The target is a bacterial MepB family protein.

Target sequence: MKSANTSTNVNILPNELKTVKELIYDNHGFDLTNLKFSTESLEYGACSFELNNKKIQYRVAKITPLKSGHFVTIWQRNKDGITEPFHISDDLDFIIIAAKRENNFGQFIFPKFVLAEKGIITNNNKEGKRGIRVYPPWDTVASKQAEKTQTWQTKYFFTIDDGNSSNKDLIRRLLF

Starting nanobody, numbered sequentially along the chain: EVQLVESGGGLVQAGGSLRLSCVASGISLNLYLGAWYRQPPGNERDWVATIYRSRTAYADSVKGRFTVSRDNAKNTLYLQMNSLEPEDTATYYCWDLLRDIWGQGTLVTVSS

All structures and binding effects described here were computed, and none has been tested by experiment.

The first mutant, S28T/L97F/L98F, was predicted to strengthen binding. In CDR3, L97 had rested against target N15 and E16 and made a backbone hydrogen bond to K100. F97 gave up that bond but added side-chain packing with K100 and F105. Its neighbor F98 widened the leucine's contact with target N103 and F105 to the whole stretch from E102 to F105, plus K100. Position 28 stayed clear of the target. The broad rings probably covered this surface better, although their separate shares were unresolved. This mutant became the current lead.

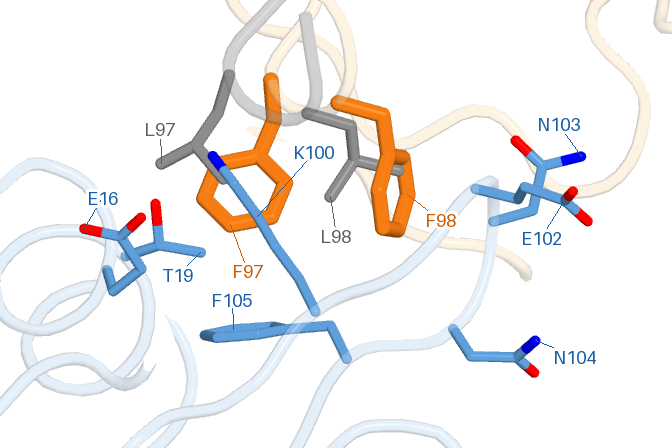
L97F and L98F beside target E16, T19, K100 and E102 to F105, with old side chains in gray, new ones in orange and target residues in blue. These views use one predicted model apiece and draw its polar contacts as dashes; only those that persist from model to model count as bonds in the text.

With L33F/W95S, computed binding fell sharply, and the complex could not be modeled reliably. Binder L33 and W95 had lain against T19 and N15, one helical turn apart on the target. A bulkier residue at 33 may have crowded that helix, or serine at 95 may have left a gap where the indole had been.

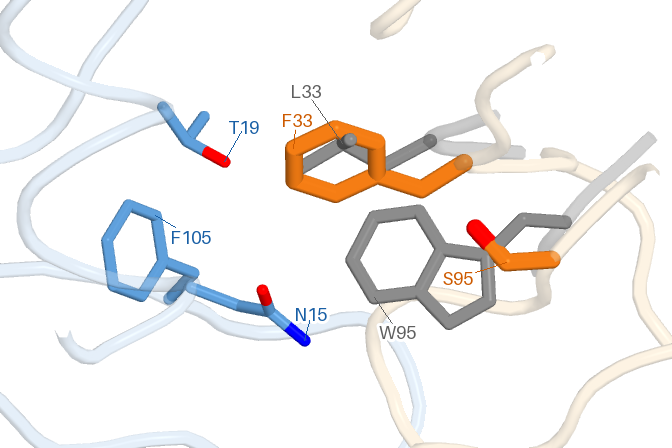
L33F and W95S with target N15, T19 and F105.

N30S/R55D/T56I was computed to be unfavorable. In CDR2, R55 had donated hydrogen bonds to target N167 and the backbone of G163. Aspartate lost these and placed a negative charge near target D162, making repulsion a plausible cause. The other mutations removed only glancing contacts, from N30 to target N103 and from T56 to target L23 and N27.

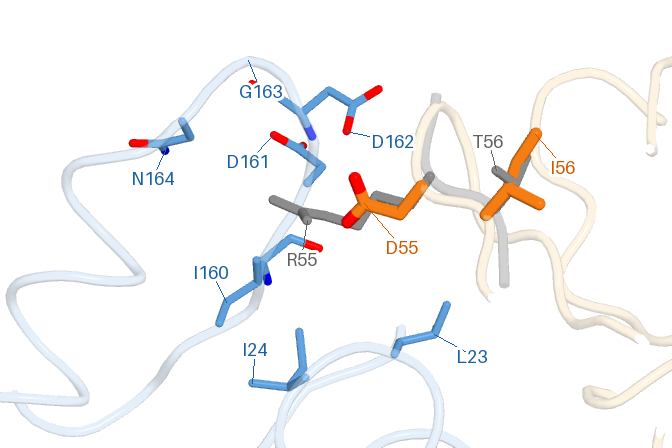
R55D and T56I near target L23, I24 and I160 to N164.

R55K/F97L was predicted to weaken binding greatly and gave no dependable model of the complex. Lysine retained the charge at 55 but lacked the branched guanidinium group with which arginine could reach both G163 and N167 of the target. Leucine at 97 removed the ring lying between the target helix and F105. Either loss could have mattered.

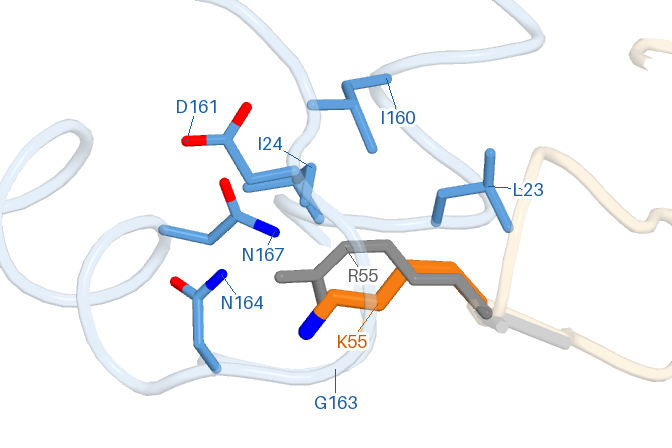
R55K beside target L23, I24, I160, D161, G163 and N167.

Computed binding also dropped steeply for N30A/L33T/R53V, whose position on the target was left uncertain. Valine could not reproduce the salt bridge from R53 to target D161, and threonine offered target T19 a shorter, more polar partner than L33. N30 had only brushed target N103. The loss could not be assigned to any one mutation.

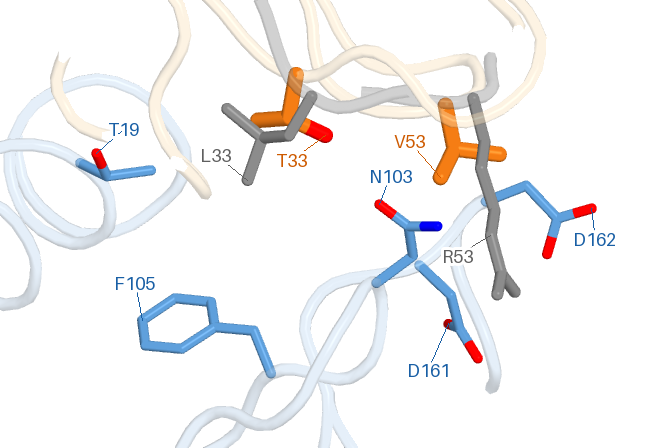
R53V and L33T with target T19, N103, F105, D161 and D162.

T56I alone was predicted to strengthen binding. Threonine had grazed target L23 and N27, and isoleucine grazed only L23. Elsewhere, binder L31 settled against target N103, while R55 lost its hydrogen bonds to G163 and N167. These shifts offered no clear explanation for the gain. The result did suggest that the earlier N30S/R55D/T56I mutant had suffered from its other mutations. T56I was carried into the current lead.

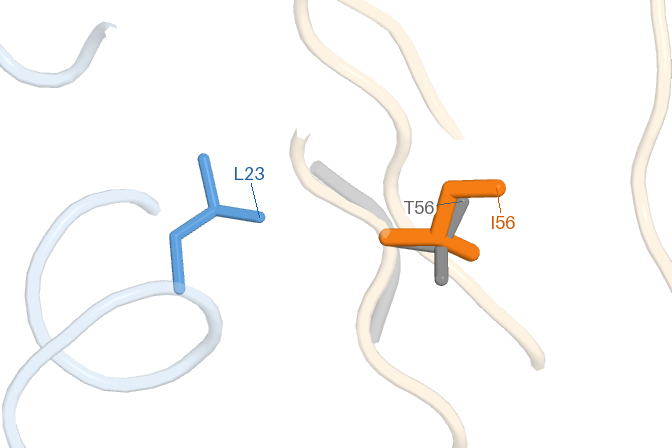
T56I next to target L23.

Y52L/R53S/W95Y was computed to be strongly unfavorable. Y52 and R53 had both hydrogen-bonded to the backbone of target N103, and R53 had also paired with D161. L52 lay against target L23, I160 and D161, and S53 bonded to D162, but the links to N103 and the salt bridge were gone. Y95 stayed on target N15 and added a hydrogen bond, while binder D100 came near both the repelling E16 and the attracting K100 of the target. The new polar contacts apparently did not make up for what the larger side chains had supplied.

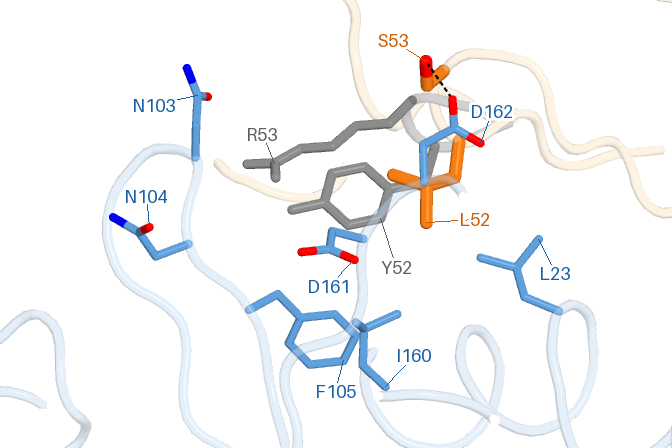
Y52L and R53S among target L23, N103 to F105 and I160 to D162.

For Y52R/R55K/F97R, computed binding went far down, and no trustworthy bound arrangement emerged. The mutant replaced the ring against target I160 and the ring spanning N15, E16, T19, K100 and F105 with flexible cations, and shortened the side chain lying along I24 and D162. Although acidic target residues were nearby, charge was probably a poor substitute for aromatic packing.

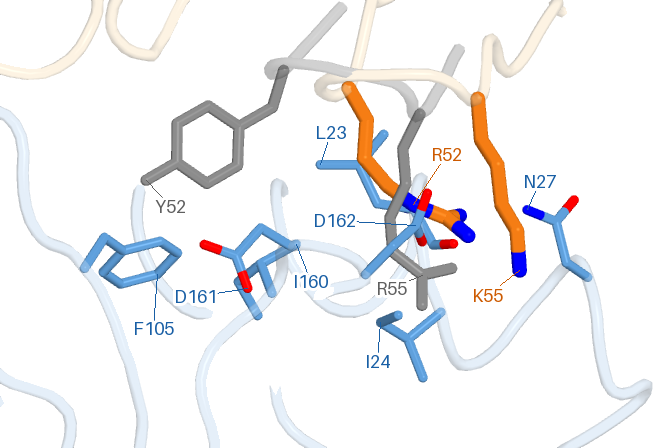
Y52R and R55K, overlaid on the lead's bound position, with target L23, I24, N27, F105 and I160 to D162.

The CDR1 mutant L31N/Y32S was predicted to improve binding. L31 had leaned on target N103, whereas Y32 had made no lasting contact in the lead. Both new residues touched N103 only lightly, but the backbone of binder N30 now hydrogen-bonded to it. Framework residues Y37 and W47 also gained hydrogen bonds to target E22, although S54 lost one to D162. The smaller, polar residues may have helped indirectly by letting the nanobody seat differently. Both entered the current lead.

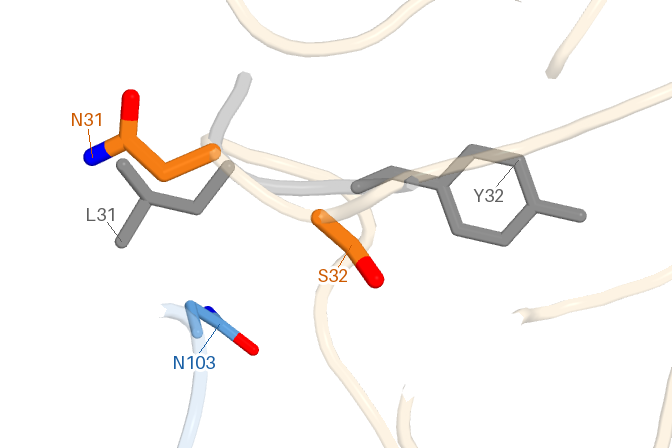
L31N and Y32S beside target N103.

Y52T lowered computed binding. The tyrosine had lain across target F105, I160 and D161 and hydrogen-bonded to the backbone at N103 and F105. Threonine made only a hydrogen bond to D161. Binder R53 and S54 formed new contacts with that aspartate, while N30 and R53 lost their bonds to N103. A short side chain seemed unable to span the space between these two target loops.

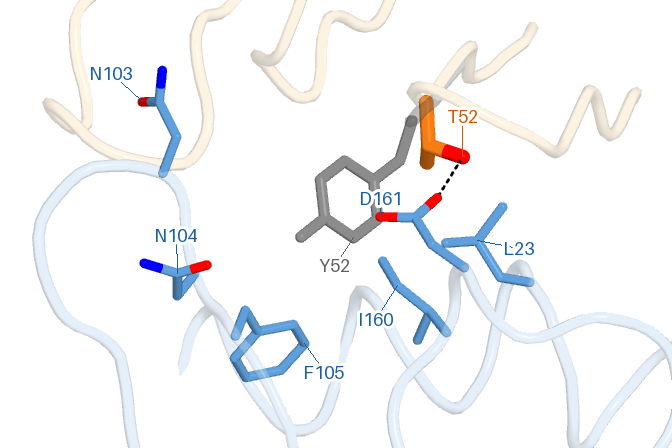
Y52T with target L23, N103 to F105, I160 and D161.

The reversion F97L was likewise predicted to weaken binding. Leucine still reached target N15, K100 and F105 but no longer covered E16 and T19, and binder R99 lost its hydrogen bond to N103. This isolated a benefit of phenylalanine, most likely its fuller coverage of the helix. The loss was milder than with R55K/F97L, hinting that lysine had contributed there, though the lead had since changed.

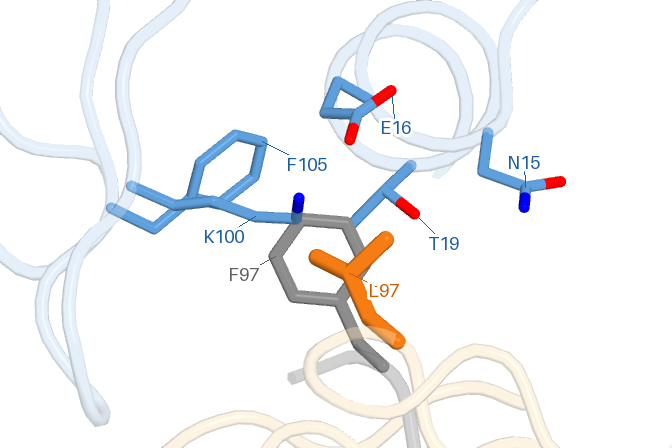
F97L against target N15, E16, T19, K100 and F105.

F97K was computed to be highly unfavorable. Lysine hydrogen-bonded to target T19 and formed a salt bridge with E22, but abandoned the packing that the ring had provided. Binder Y37 and W47 also lost their hydrogen bonds to E22. The new ion pair thus appeared to displace existing partners while leaving a surface uncovered, consistent with the poor showing of the mutant containing F97R.

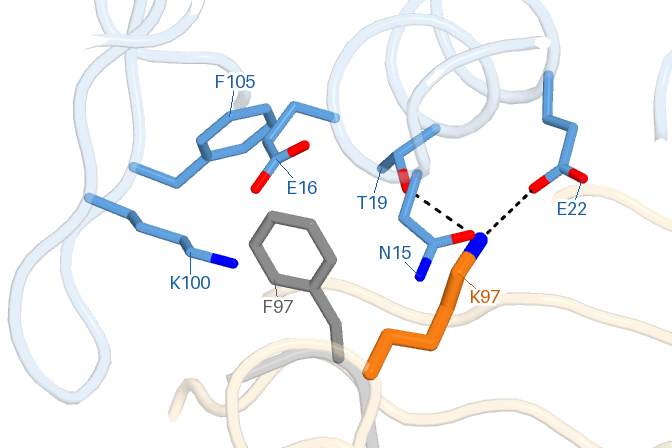
F97K with target N15, E16, T19, E22, K100 and F105.

R55Y left predicted binding essentially unchanged. In this lead, arginine had run along target I24, I160 and D161, hydrogen-bonding to N167 and the backbone of I160 and G163. Tyrosine instead lay against L23 and I160 and bonded to the backbone of L23, while binder W47 and T50 lost their bonds to E22. A positive charge was therefore dispensable here, perhaps because another large side chain could combine packing with hydrogen bonding. The current lead kept arginine.

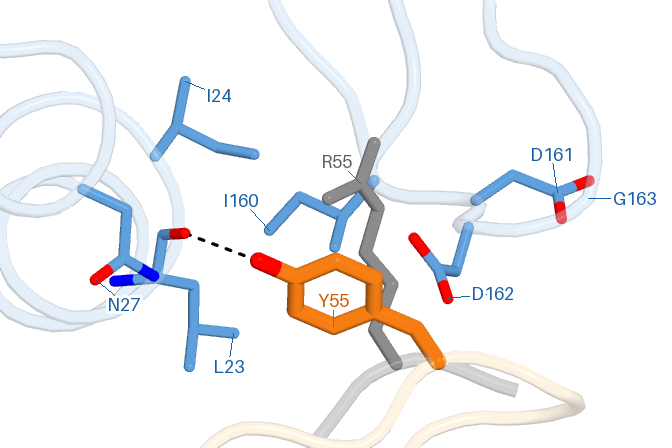
R55Y among target L23, I24, N27 and I160 to G163.

A large fall in computed binding followed R53D/A57V/D100Y, for which no bound geometry was reliable. R53 had bonded to target N103 and N104 and paired with D161, so aspartate would have set an acid against an acid. Valine added bulk where A57 met target L23, and tyrosine replaced binder D100, a hydrogen-bond partner of target N15. Repulsion and crowding were both possible causes.

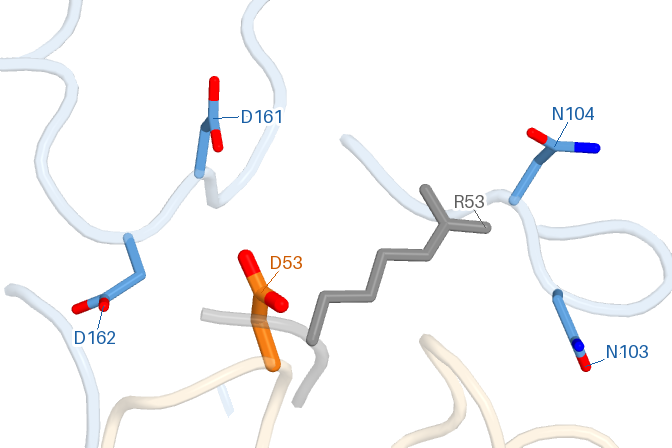
R53D near target N103, N104, D161 and D162.

L29V/G34L/R53G was predicted to strengthen binding. Glycine surrendered the salt bridge and hydrogen bonds of R53 and merely skimmed target D162, while positions 29 and 34 had no persistent contact with the target before or after. Binder N31 gained a hydrogen bond to N103 as N30 lost one, and Y52 reached target L23. The direct contacts did not account for the gain, which may have come from a freer CDR2 turn or altered packing within the nanobody. The R53 salt bridge was evidently not essential, so its loss alone might not explain the earlier setbacks. This mutant became the current lead.

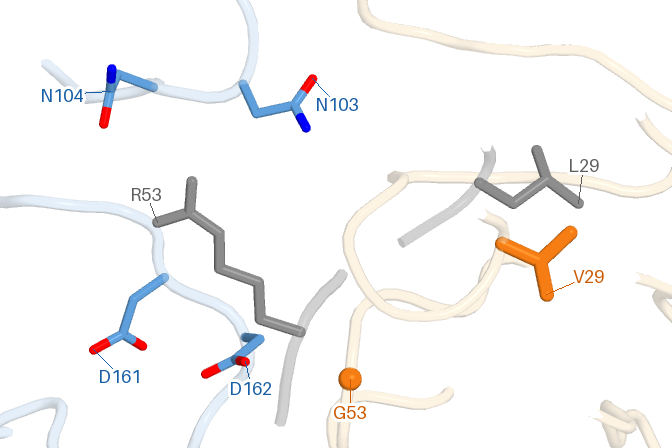
R53G and L29V with target N103, N104, D161 and D162.

Y52F made no appreciable difference to computed binding. Phenylalanine remained against target I160, D161 and D162, but lost the contact with L23 and the hydrogen bond to the backbone of N103. Set beside Y52T, this suggested that the ring mattered more than its hydroxyl. Tyrosine was retained.

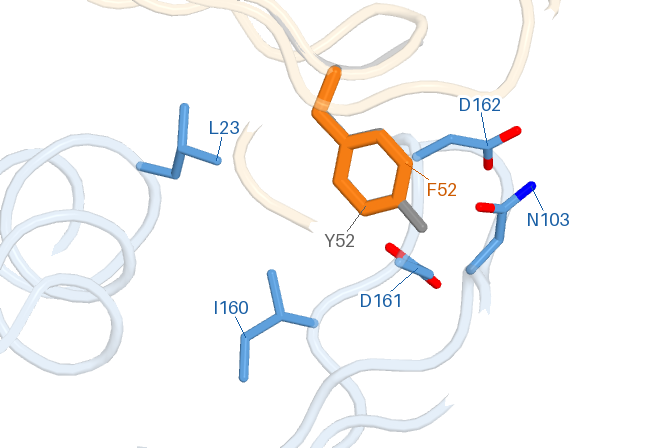
Y52F beside target L23, N103 and I160 to D162.

The best design overall carried S28T/L29V/L31N/Y32S/G34L/R53G/T56I/L97F/L98F. It was predicted to bind far more strongly than the starting nanobody, and its interface was modeled with confidence.

Final sequence: EVQLVESGGGLVQAGGSLRLSCVASGITVNNSLLAWYRQPPGNERDWVATIYGSRIAYADSVKGRFTVSRDNAKNTLYLQMNSLEPEDTATYYCWDFFRDIWGQGTLVTVSS

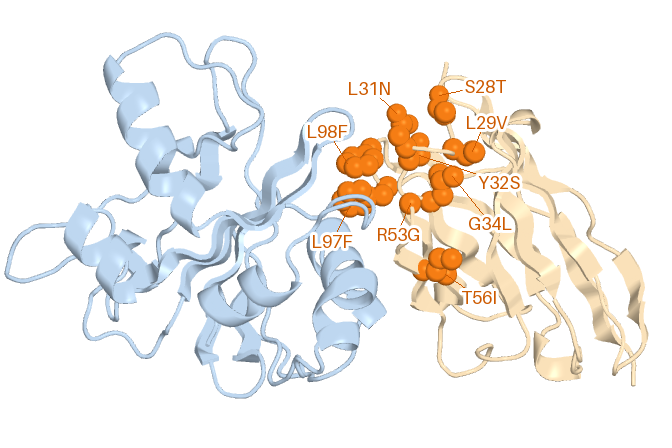
The whole final complex, with the target in pale blue, the nanobody in pale orange and side chains that differ from the start as orange spheres.

The predictions favored aromatic coverage of this target, most clearly at binder positions 97 and 52. Phenylalanine at 97 bridged target E16 and T19 to K100 and F105, and either tyrosine or phenylalanine at 52 covered I160 to D162. F98, though never tested alone, lay along K100 and E102 to F105. Position 55 accepted a large side chain able to pack and hydrogen-bond, either arginine or tyrosine, and isoleucine was preferred to threonine at 56.

Around these residues, binder L33 and W95 lay on the target helix, and mutants that changed them fared poorly, always in combination with other mutations. Hydrogen bonds completed the modeled interface, from binder Y37 to target K18, W47 and T50 to E22, N31 and R99 to N103, and S54 to D162. Small polar residues suited 31 and 32 as a pair, and glycine suited 53 in the company of V29 and L34. The predictions argued against shrinking the rings at 52 and 97, against trading their packing for a positive charge, and, less directly, against placing acids at 53 or 55 beside target D161 and D162.